Engineer: The target is a thioredoxin-like fold domain-containing protein from Bacillota, possibly a single domain of it, and the binder is a nanobody.

The target sequence is: MKHVRMMYLKGCPHCKAAFAMVKQLQEAYPELRDIHIETIEEQEHKELADSLDYWYVPTYFVDGEKLLEGVPSVDQIERVLRAAL

The starting nanobody is: EVQLVESGGGVVQPGGSLRLSCAASGFTVSGNDLYWYRQAAGIERELIAAILGDDYAVYVDSVKGRFTISRDNSENTMYLQMNSLRAEDTGLYYCARGLMLWYRGGRMKNIDSWGQGTLVTVSS

In silico complex, binder last:
């Protein structure tokens, strides 16, 4: 499986929505349950965050490729997870 | 000019209920991301609930199941229904409007409007 990284900001409602969407999708689809998402809070990891090409939260990278940046939808999150398969 | 005015705070016993209101002017609540924040003494403001532009509601774990965020587009007002109140819910409650996209680099710069706050005290 490919490496999935989520850059997020604590207290961001869109980030909380994205976490909930991942949980919803993994509960609904067994094939998505083994996907590990490295979740990185940007203020706790400022040097890493500054090294990555993103400007909005949440942002998802799959094997280093940015696949979602900004306000998430369930369909977008599903595409990110399936890209990791 | 964008304004948010909270009301409905007060003193209530543990287990009680309150409904907070956030009356908006200068913009319509419909389609906007609106938030409730809480500030306890000596602590930074924390997000407790959000209602996003598509009416998707988000809650922190400490209030989930007890608090309900909603909006009434005809009254241009957002609400927070607070049930089963606990002493740790005591604090100053702010409504806020957020940017449509949240920039990296800190949460506070992503809030473009704040209300003045309404005080909720939960005491026996």
């Amino acid at each position: 499986m490919k490496h999935v990284r989520m850059m997020y900001l604590k207290g961001c409602p869109h980030c909380k929505a994205a976490f909930a969407m991942v949980k919803q999708l993994q509960e609904a689809y067994p094939e998505l349950r083994d996907i590990h998402i490295e979740t990185i809070e940007e203020q706790e990891h400022k040097e890493l965050a500054d090294s990555l090409d993103y400007w909005y939260v949440p942002t998802y990278f799959v094997d280093g490729e940015k696949l979602l940046e900004g306000v998430p939808s369930v369909d977008q999150i599903e595409r990110v997870l399936r890209a990791a398969l | 000019e964008v304004q948010l005015v909270e009301s409905g705070g007060g003193v209530v016993q543990p287990g009680g209920s309150l409904r907070l209101s956030c009356a908006a002017s200068g913009f319509t609540v419909s389609g906007n991301d609106l938030y409730w924040y809480r500030q306890a003494a000596g602590i930074e403001r924390e997000l407790i609930a959000a209602i996003l532009g598509d009416d998707y509601a988000v809650y922190v774990d400490s209030v989930k199941g007890r608090f309900t965020i909603s909006r009434d587009n005809s009254e241009n007002t957002m609400y927070l229904q607070m049930n089963s109140l606990r002493a740790e819910d005591t604090g100053l409650y702010y409504c806020a409007r957020g940017l449509m996209l949240w920039y990296r680099g800190g949460r506070m710069k992503n809030i473009d409007s704040w209300g003045q706050g309404t005080l909720v005290t939960v005491s026996s």

Where is the site?

Analyst: It spans the target's Cys12, Pro13 and His14 at the start of a helix, the loop from Tyr54 to Val57, and the acidic Glu42 and Asp50. Numbering is sequential along each chain, with no antibody scheme applied. Every structure and binding outcome here is computed, not measured.

Engineer: The first step is G106Y. Binder Gly106, in CDR3, grazes target Leu9, Glu42 and Gln43. How does predicted binding shift, if at all?

Analyst: It doesn't shift appreciably, so the parent sequence, meaning the best design so far, keeps glycine. Tyrosine only brushes target Leu9 and Gln43, which suggests the ring fits but adds little.

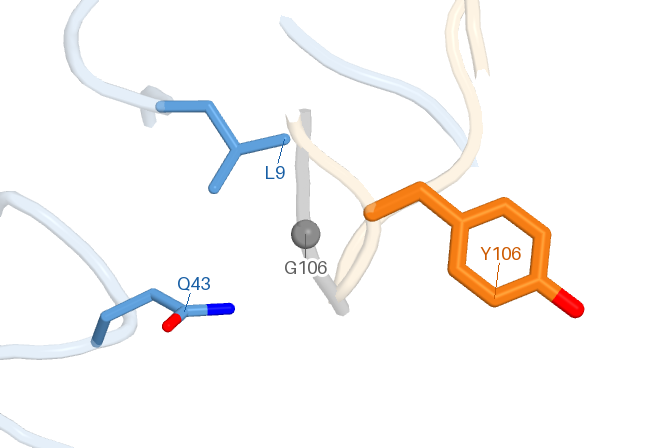
G106Y beside target Leu9 and Gln43, with the old residue gray, the new side chain orange and target residues blue. Only one of the repeated predictions is pictured each time, with dashes for its possible hydrogen bonds; the text follows the consensus of the predictions, so the two can differ.

Engineer: Binder Tyr56, in CDR2, rests against target Ala17. Does Y56R bring stronger predicted binding than the parent sequence?

Analyst: No, predicted binding weakens, and the swap is dropped. The variant cannot be placed reliably, but a long, charged side chain may be ill suited to this nonpolar patch.

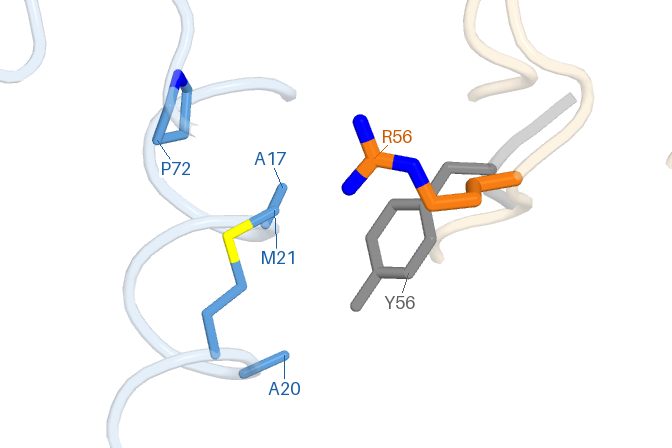
Y56R overlaid on the parent pose, near target Ala17, Ala20, Met21 and Pro72.

Engineer: Binder Arg104, in CDR3, forms a salt bridge with target Asp50, lies against Ala49, Tyr54 and Trp55, and pairs backbones with Trp55. Describe the change in predicted affinity from R104Y.

Analyst: Predicted affinity falls sharply, so arginine stays. No dependable pose emerges. Neutral tyrosine cannot form the salt bridge, which is a likely cause.

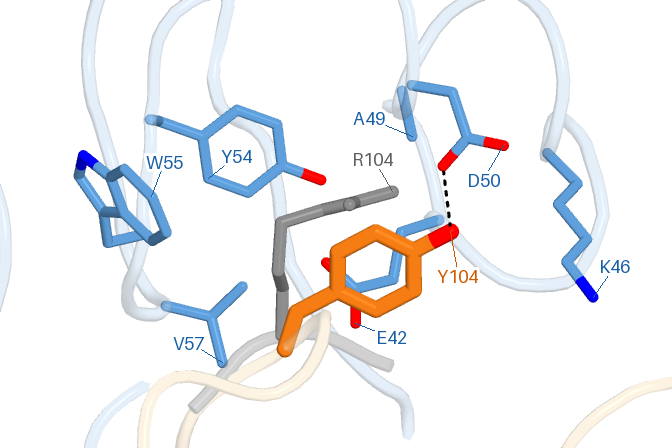
R104Y among target Glu42, Ala49, Asp50, Tyr54 and Trp55.

Engineer: In CDR3, binder Gly106 and Asn110 both graze target Leu9, and the glycine also skims Glu42 and Gln43. Is G106M+N110V expected to enhance or reduce affinity?

Analyst: It is expected to reduce it greatly, and neither swap is kept. The pose is uncertain, so contacts offer no explanation, and neither swap can be blamed individually.

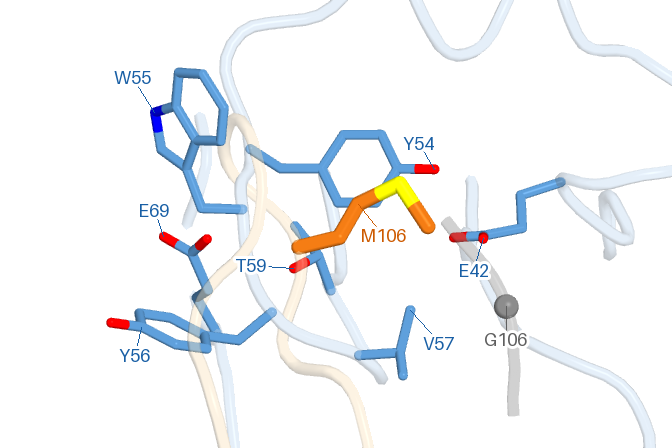
G106M overlaid on the parent pose, with target Glu42, Tyr54, Trp55, Tyr56 and Val57.

Engineer: R104F+G105L replaces the binder's salt-bridging arginine and the next glycine, whose backbone hydrogen-bonds to target Glu42. Can you tell me how modelled binding shifts?

Analyst: Modelled binding shifts far downward, and the parent sequence stands. There is no trustworthy pose. Losing the positive charge may matter again, and leucine may also restrict the loop's backbone.

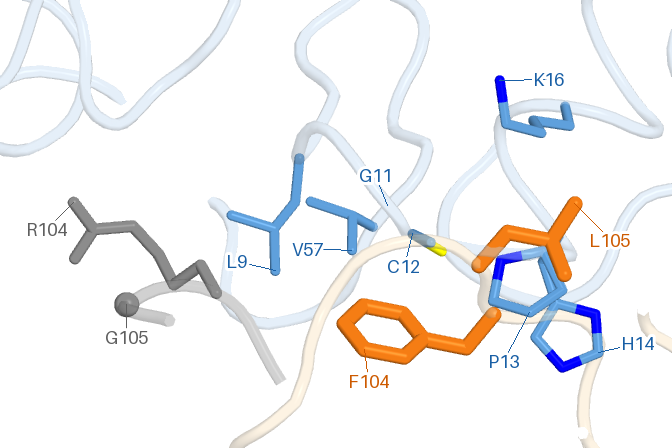
R104F+G105L overlaid on the parent pose, with target Leu9, Cys12, Pro13 and His14.

Engineer: Binder Leu101, in CDR3, leans on target Tyr56. Does L101Y strengthen predicted binding?

Analyst: Yes, stronger binding is predicted, and this becomes the parent sequence. The new tyrosine still meets target Tyr56 and also reaches Val71, so its larger ring probably covers more nonpolar surface.

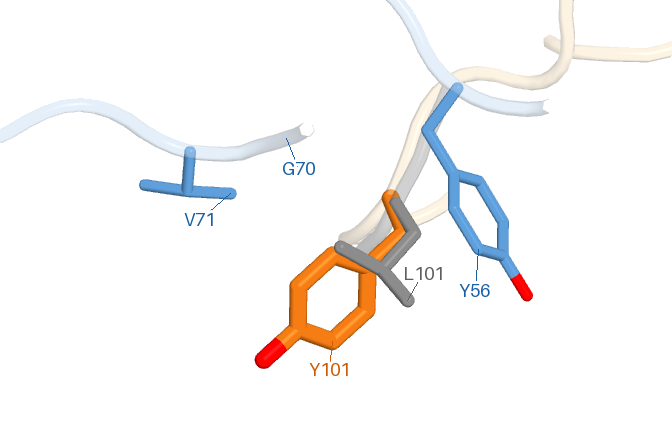
L101Y beside target Tyr56, Gly70 and Val71.

Engineer: Binder Trp102 sits against target Leu9, Gly11, Cys12, Pro13 and His14, and shares a backbone hydrogen bond with Val57. What happens to predicted affinity with W102Y?

Analyst: Predicted affinity falls steeply, so the parent sequence is unchanged. The variant has no reliable placement. With the rest of the loop as it stands, the smaller ring may be unable to seat properly.

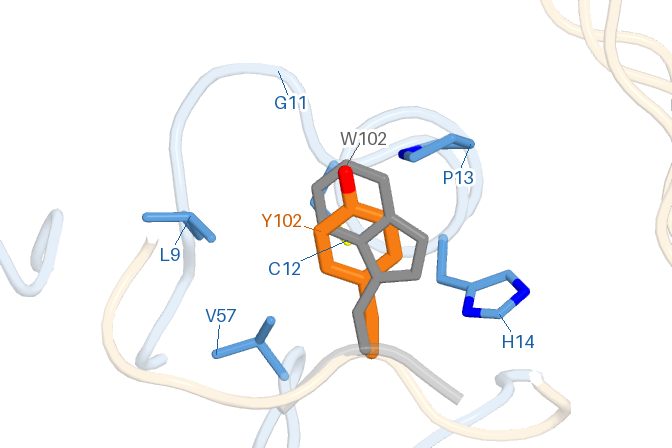
W102Y among target Leu9, Gly11, Cys12, Pro13, His14 and Val57.

Engineer: M100G+W102Y combines that swap with one at binder Met100, whose backbone hydrogen-bonds to target His14. Is the pair expected to be affinity-enhancing or affinity-reducing?

Analyst: It is expected to be enhancing, and both swaps join the parent sequence. Binder Tyr102 nestles against target Leu9, Cys12, Pro13, His14 and Val57, retaining the backbone bond, while binder Gly100 only skims target His14 and Val71. Binder Leu47 gains contact with target Lys16, binder Arg104 trades a hydrogen bond to target Tyr54 for one to Ala49's backbone, and binder Tyr101 loses its packing against target Val71.

Only M100G separates this variant from the previous one, so glycine may supply room or flexibility that lets the tyrosine settle. Whether it would also help alongside tryptophan is unknown.

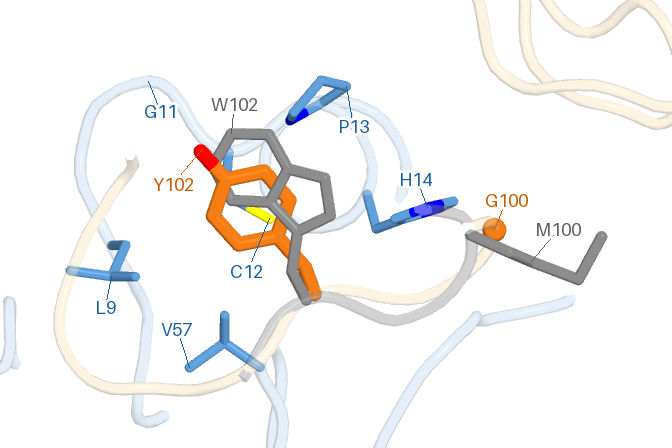
M100G+W102Y with target Leu9, Gly11, Cys12, Pro13, His14 and Val57.

Engineer: Binder Tyr35, in CDR1, presses on target Pro13. How does predicted binding shift, if at all, with Y35W?

Analyst: It shifts far downward, and tyrosine stays. The pose is unresolved, though tryptophan's double ring may be too bulky beside the proline.

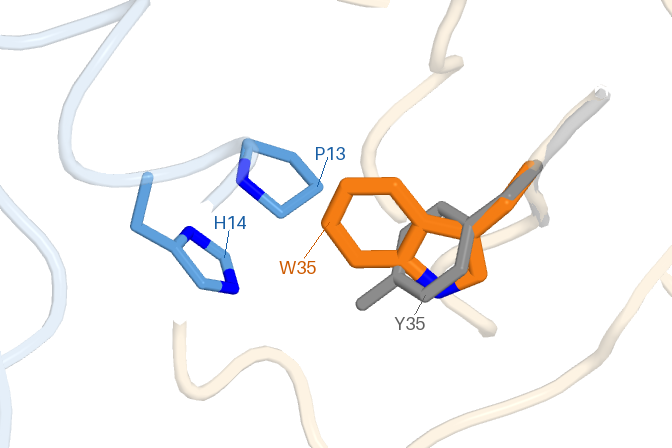
Y35W overlaid on the parent pose, near target Pro13 and His14.

Engineer: Binder Leu52, in CDR2, contacts target His14, and binder Gly100 skims target His14 and Val71. Does L52T+G100V give stronger predicted binding?

Analyst: No, predicted binding weakens greatly, and both swaps are dropped. No pose is dependable. Threonine may cover the histidine less well, or branched valine may stiffen the loop, but this step cannot separate the two.

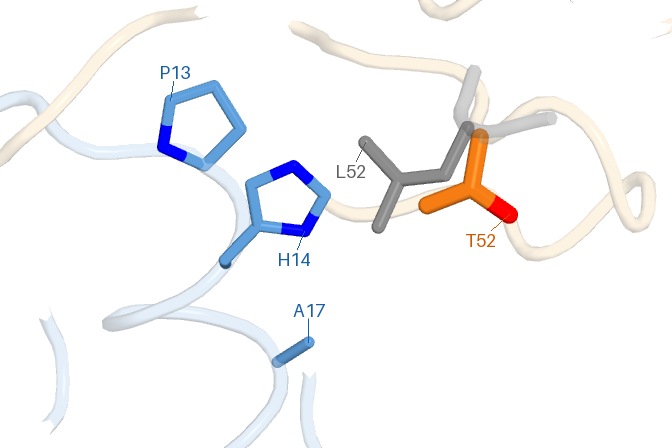
L52T overlaid on the parent pose, near target Pro13, His14 and Ala17.

Engineer: Binder Tyr103, in CDR3, lies against target Tyr56. Describe what Y103F does to predicted affinity.

Analyst: Predicted affinity falls, so tyrosine remains. Phenylalanine meets the same target residue. The hydroxyl seems to matter, though the contacts don't show why.

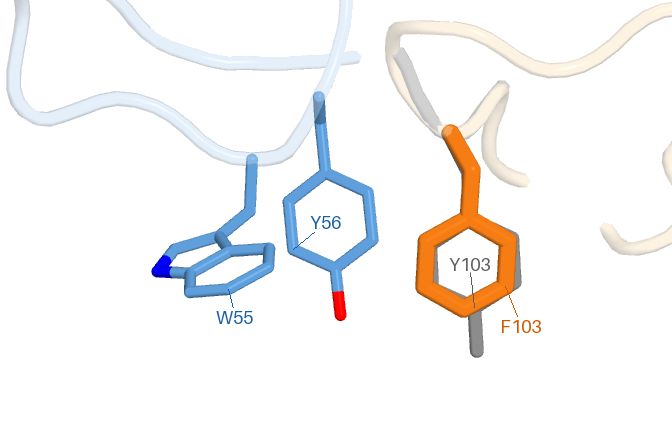
Y103F beside target Trp55 and Tyr56.

Engineer: Binder Ala50, in CDR2, touches target Pro13, and binder Arg104 now forms salt bridges with both target Glu42 and Asp50. Is A50P+R104Y expected to enhance or reduce affinity?

Analyst: A large reduction is expected, and the parent sequence stands. The nanobody adopts a different pose. Its Pro50 grazes target Lys10, while its Tyr104 moves onto target Cys12, Pro13 and His14 and pairs backbones with Val57. Lost charge pairing would fit the other arginine replacements, although proline may also distort the binder.

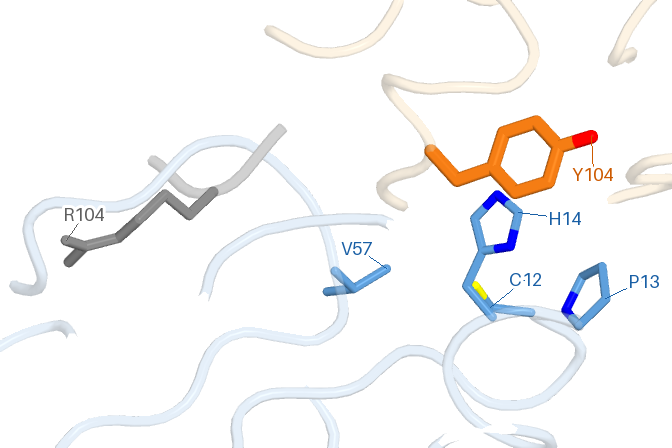
R104Y with the old binder overlaid on the new pose, near target Cys12, Pro13, His14 and Val57.

Engineer: Binder Gly100 lightly touches target His14 and Val71, as binder Gly106 does target Leu9, Glu42 and Gln43. How does modelled binding shift with G100N+G106K?

Analyst: It shifts steeply downward, so both glycines stay. The asparagine still grazes target His14 and Val71, and the lysine only Leu9. These faint contacts don't explain the drop. Reduced loop flexibility is possible, but neither swap is isolated.

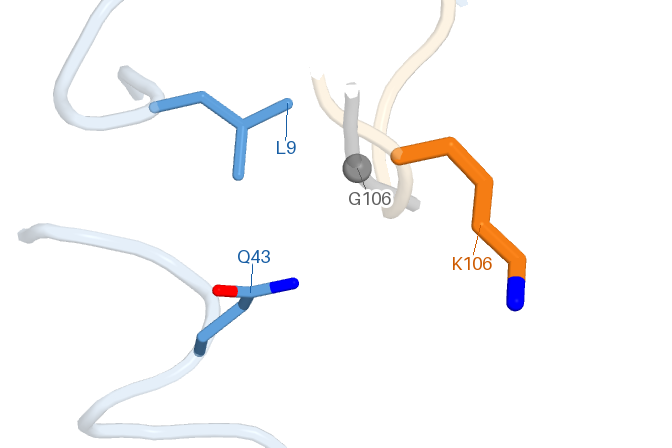
G106K beside target Leu9 and Gln43.

Engineer: Binder Val58, in CDR2, fits against target Pro13, Lys16 and Ala17. Does V58I bring about stronger predicted binding?

Analyst: No, predicted binding weakens, and valine is retained. Isoleucine keeps target Lys16 and Ala17 but loses Pro13, so its extra carbon may disturb a close fit.

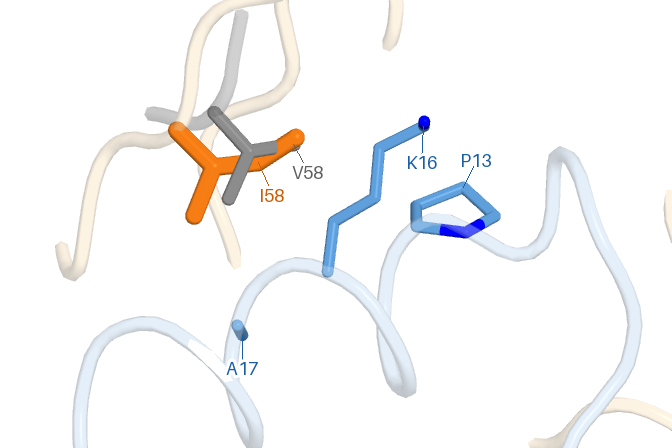
V58I with target Pro13, Lys16 and Ala17.

Engineer: Binder Gly105 makes a backbone hydrogen bond to target Glu42. What change in predicted affinity follows G105T?

Analyst: Predicted affinity falls, and glycine stays. Threonine merely brushes target Glu42, perhaps because its branched side chain disfavors the backbone shape needed for that bond.

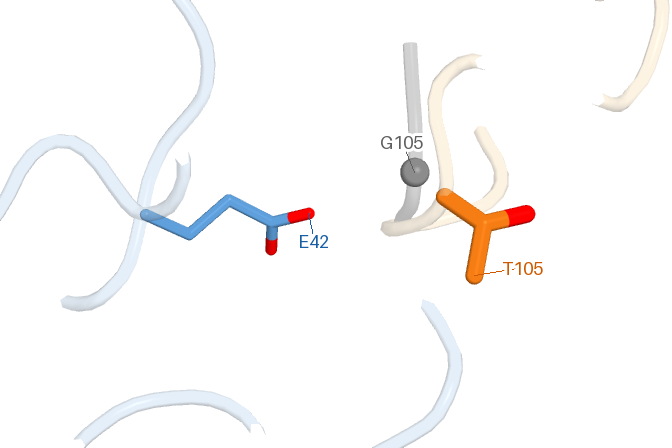
G105T beside target Glu42.

Engineer: Binder Tyr56 now rests on target Ala17 and Met21. Is Y56T expected to enhance or reduce affinity?

Analyst: It is expected to enhance it greatly, and the swap is kept. Threonine makes no lasting target contact, but binder Leu47 gains packing against target Gly11, and binder Gly105 adds a backbone hydrogen bond to target Gln43. Since arginine fares worse than tyrosine here, a short side chain may let the rest of the nanobody seat better.

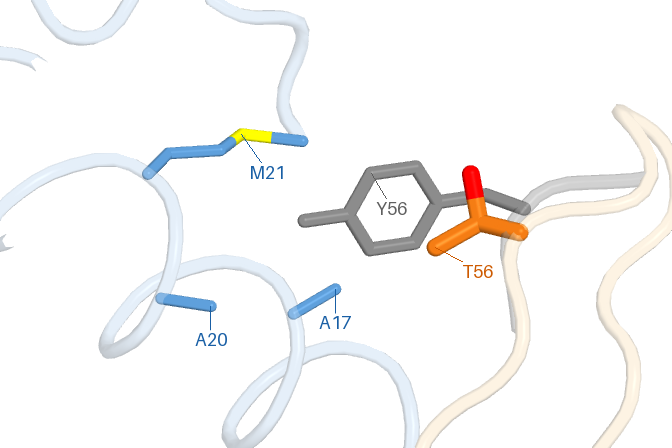
Y56T near target Ala17, Ala20 and Met21.

Engineer: Which design ranks best overall?

Analyst: The one carrying Y56T+M100G+L101Y+W102Y. It is predicted to bind far better than the start, with a confidently modelled interface.

Its sequence is: EVQLVESGGGVVQPGGSLRLSCAASGFTVSGNDLYWYRQAAGIERELIAAILGDDTAVYVDSVKGRFTISRDNSENTMYLQMNSLRAEDTGLYYCARGLGYYYRGGRMKNIDSWGQGTLVTVSS

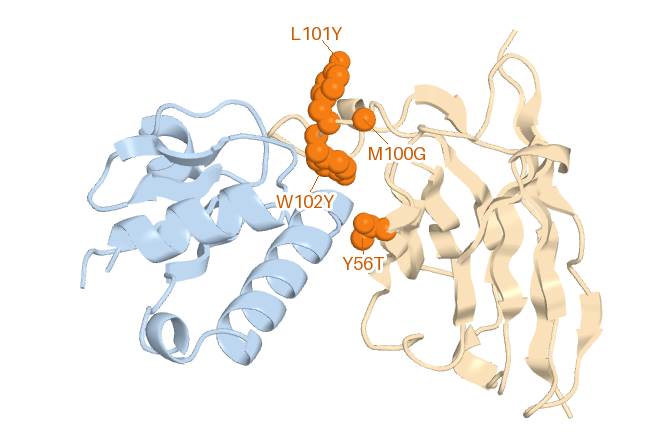
The final complex, with the target pale blue, the binder pale orange and side chains that differ from the start as orange spheres.

Engineer: What does this target want from a binder?

Analyst: The predictions favor a CDR3 that combines aromatic packing, backbone pairing and a positive charge. Binder Tyr101 and Tyr103 meet target Tyr56, while binder Tyr102 covers target Leu9, Cys12 and Pro13 and pairs with Val57's backbone. That tyrosine is favored with glycine at binder position 100, but not with methionine. Binder Arg104 engages target Glu42 and Asp50, and binder Gly105 offers its backbone to target Glu42 and Gln43.

Around the target's helix, they favor a close fit from binder Tyr35, Leu47, Ala50, Leu52 and Val58, with binder Asp33 hydrogen-bonding to target His14 and a small threonine at binder position 56.

On the binder, they disfavor aromatic replacements for Arg104, extra bulk at 35, 58 or 105, arginine at 56, and removing Tyr103's hydroxyl. Replacing Gly100 also looks risky, though valine and asparagine appear there only in paired swaps.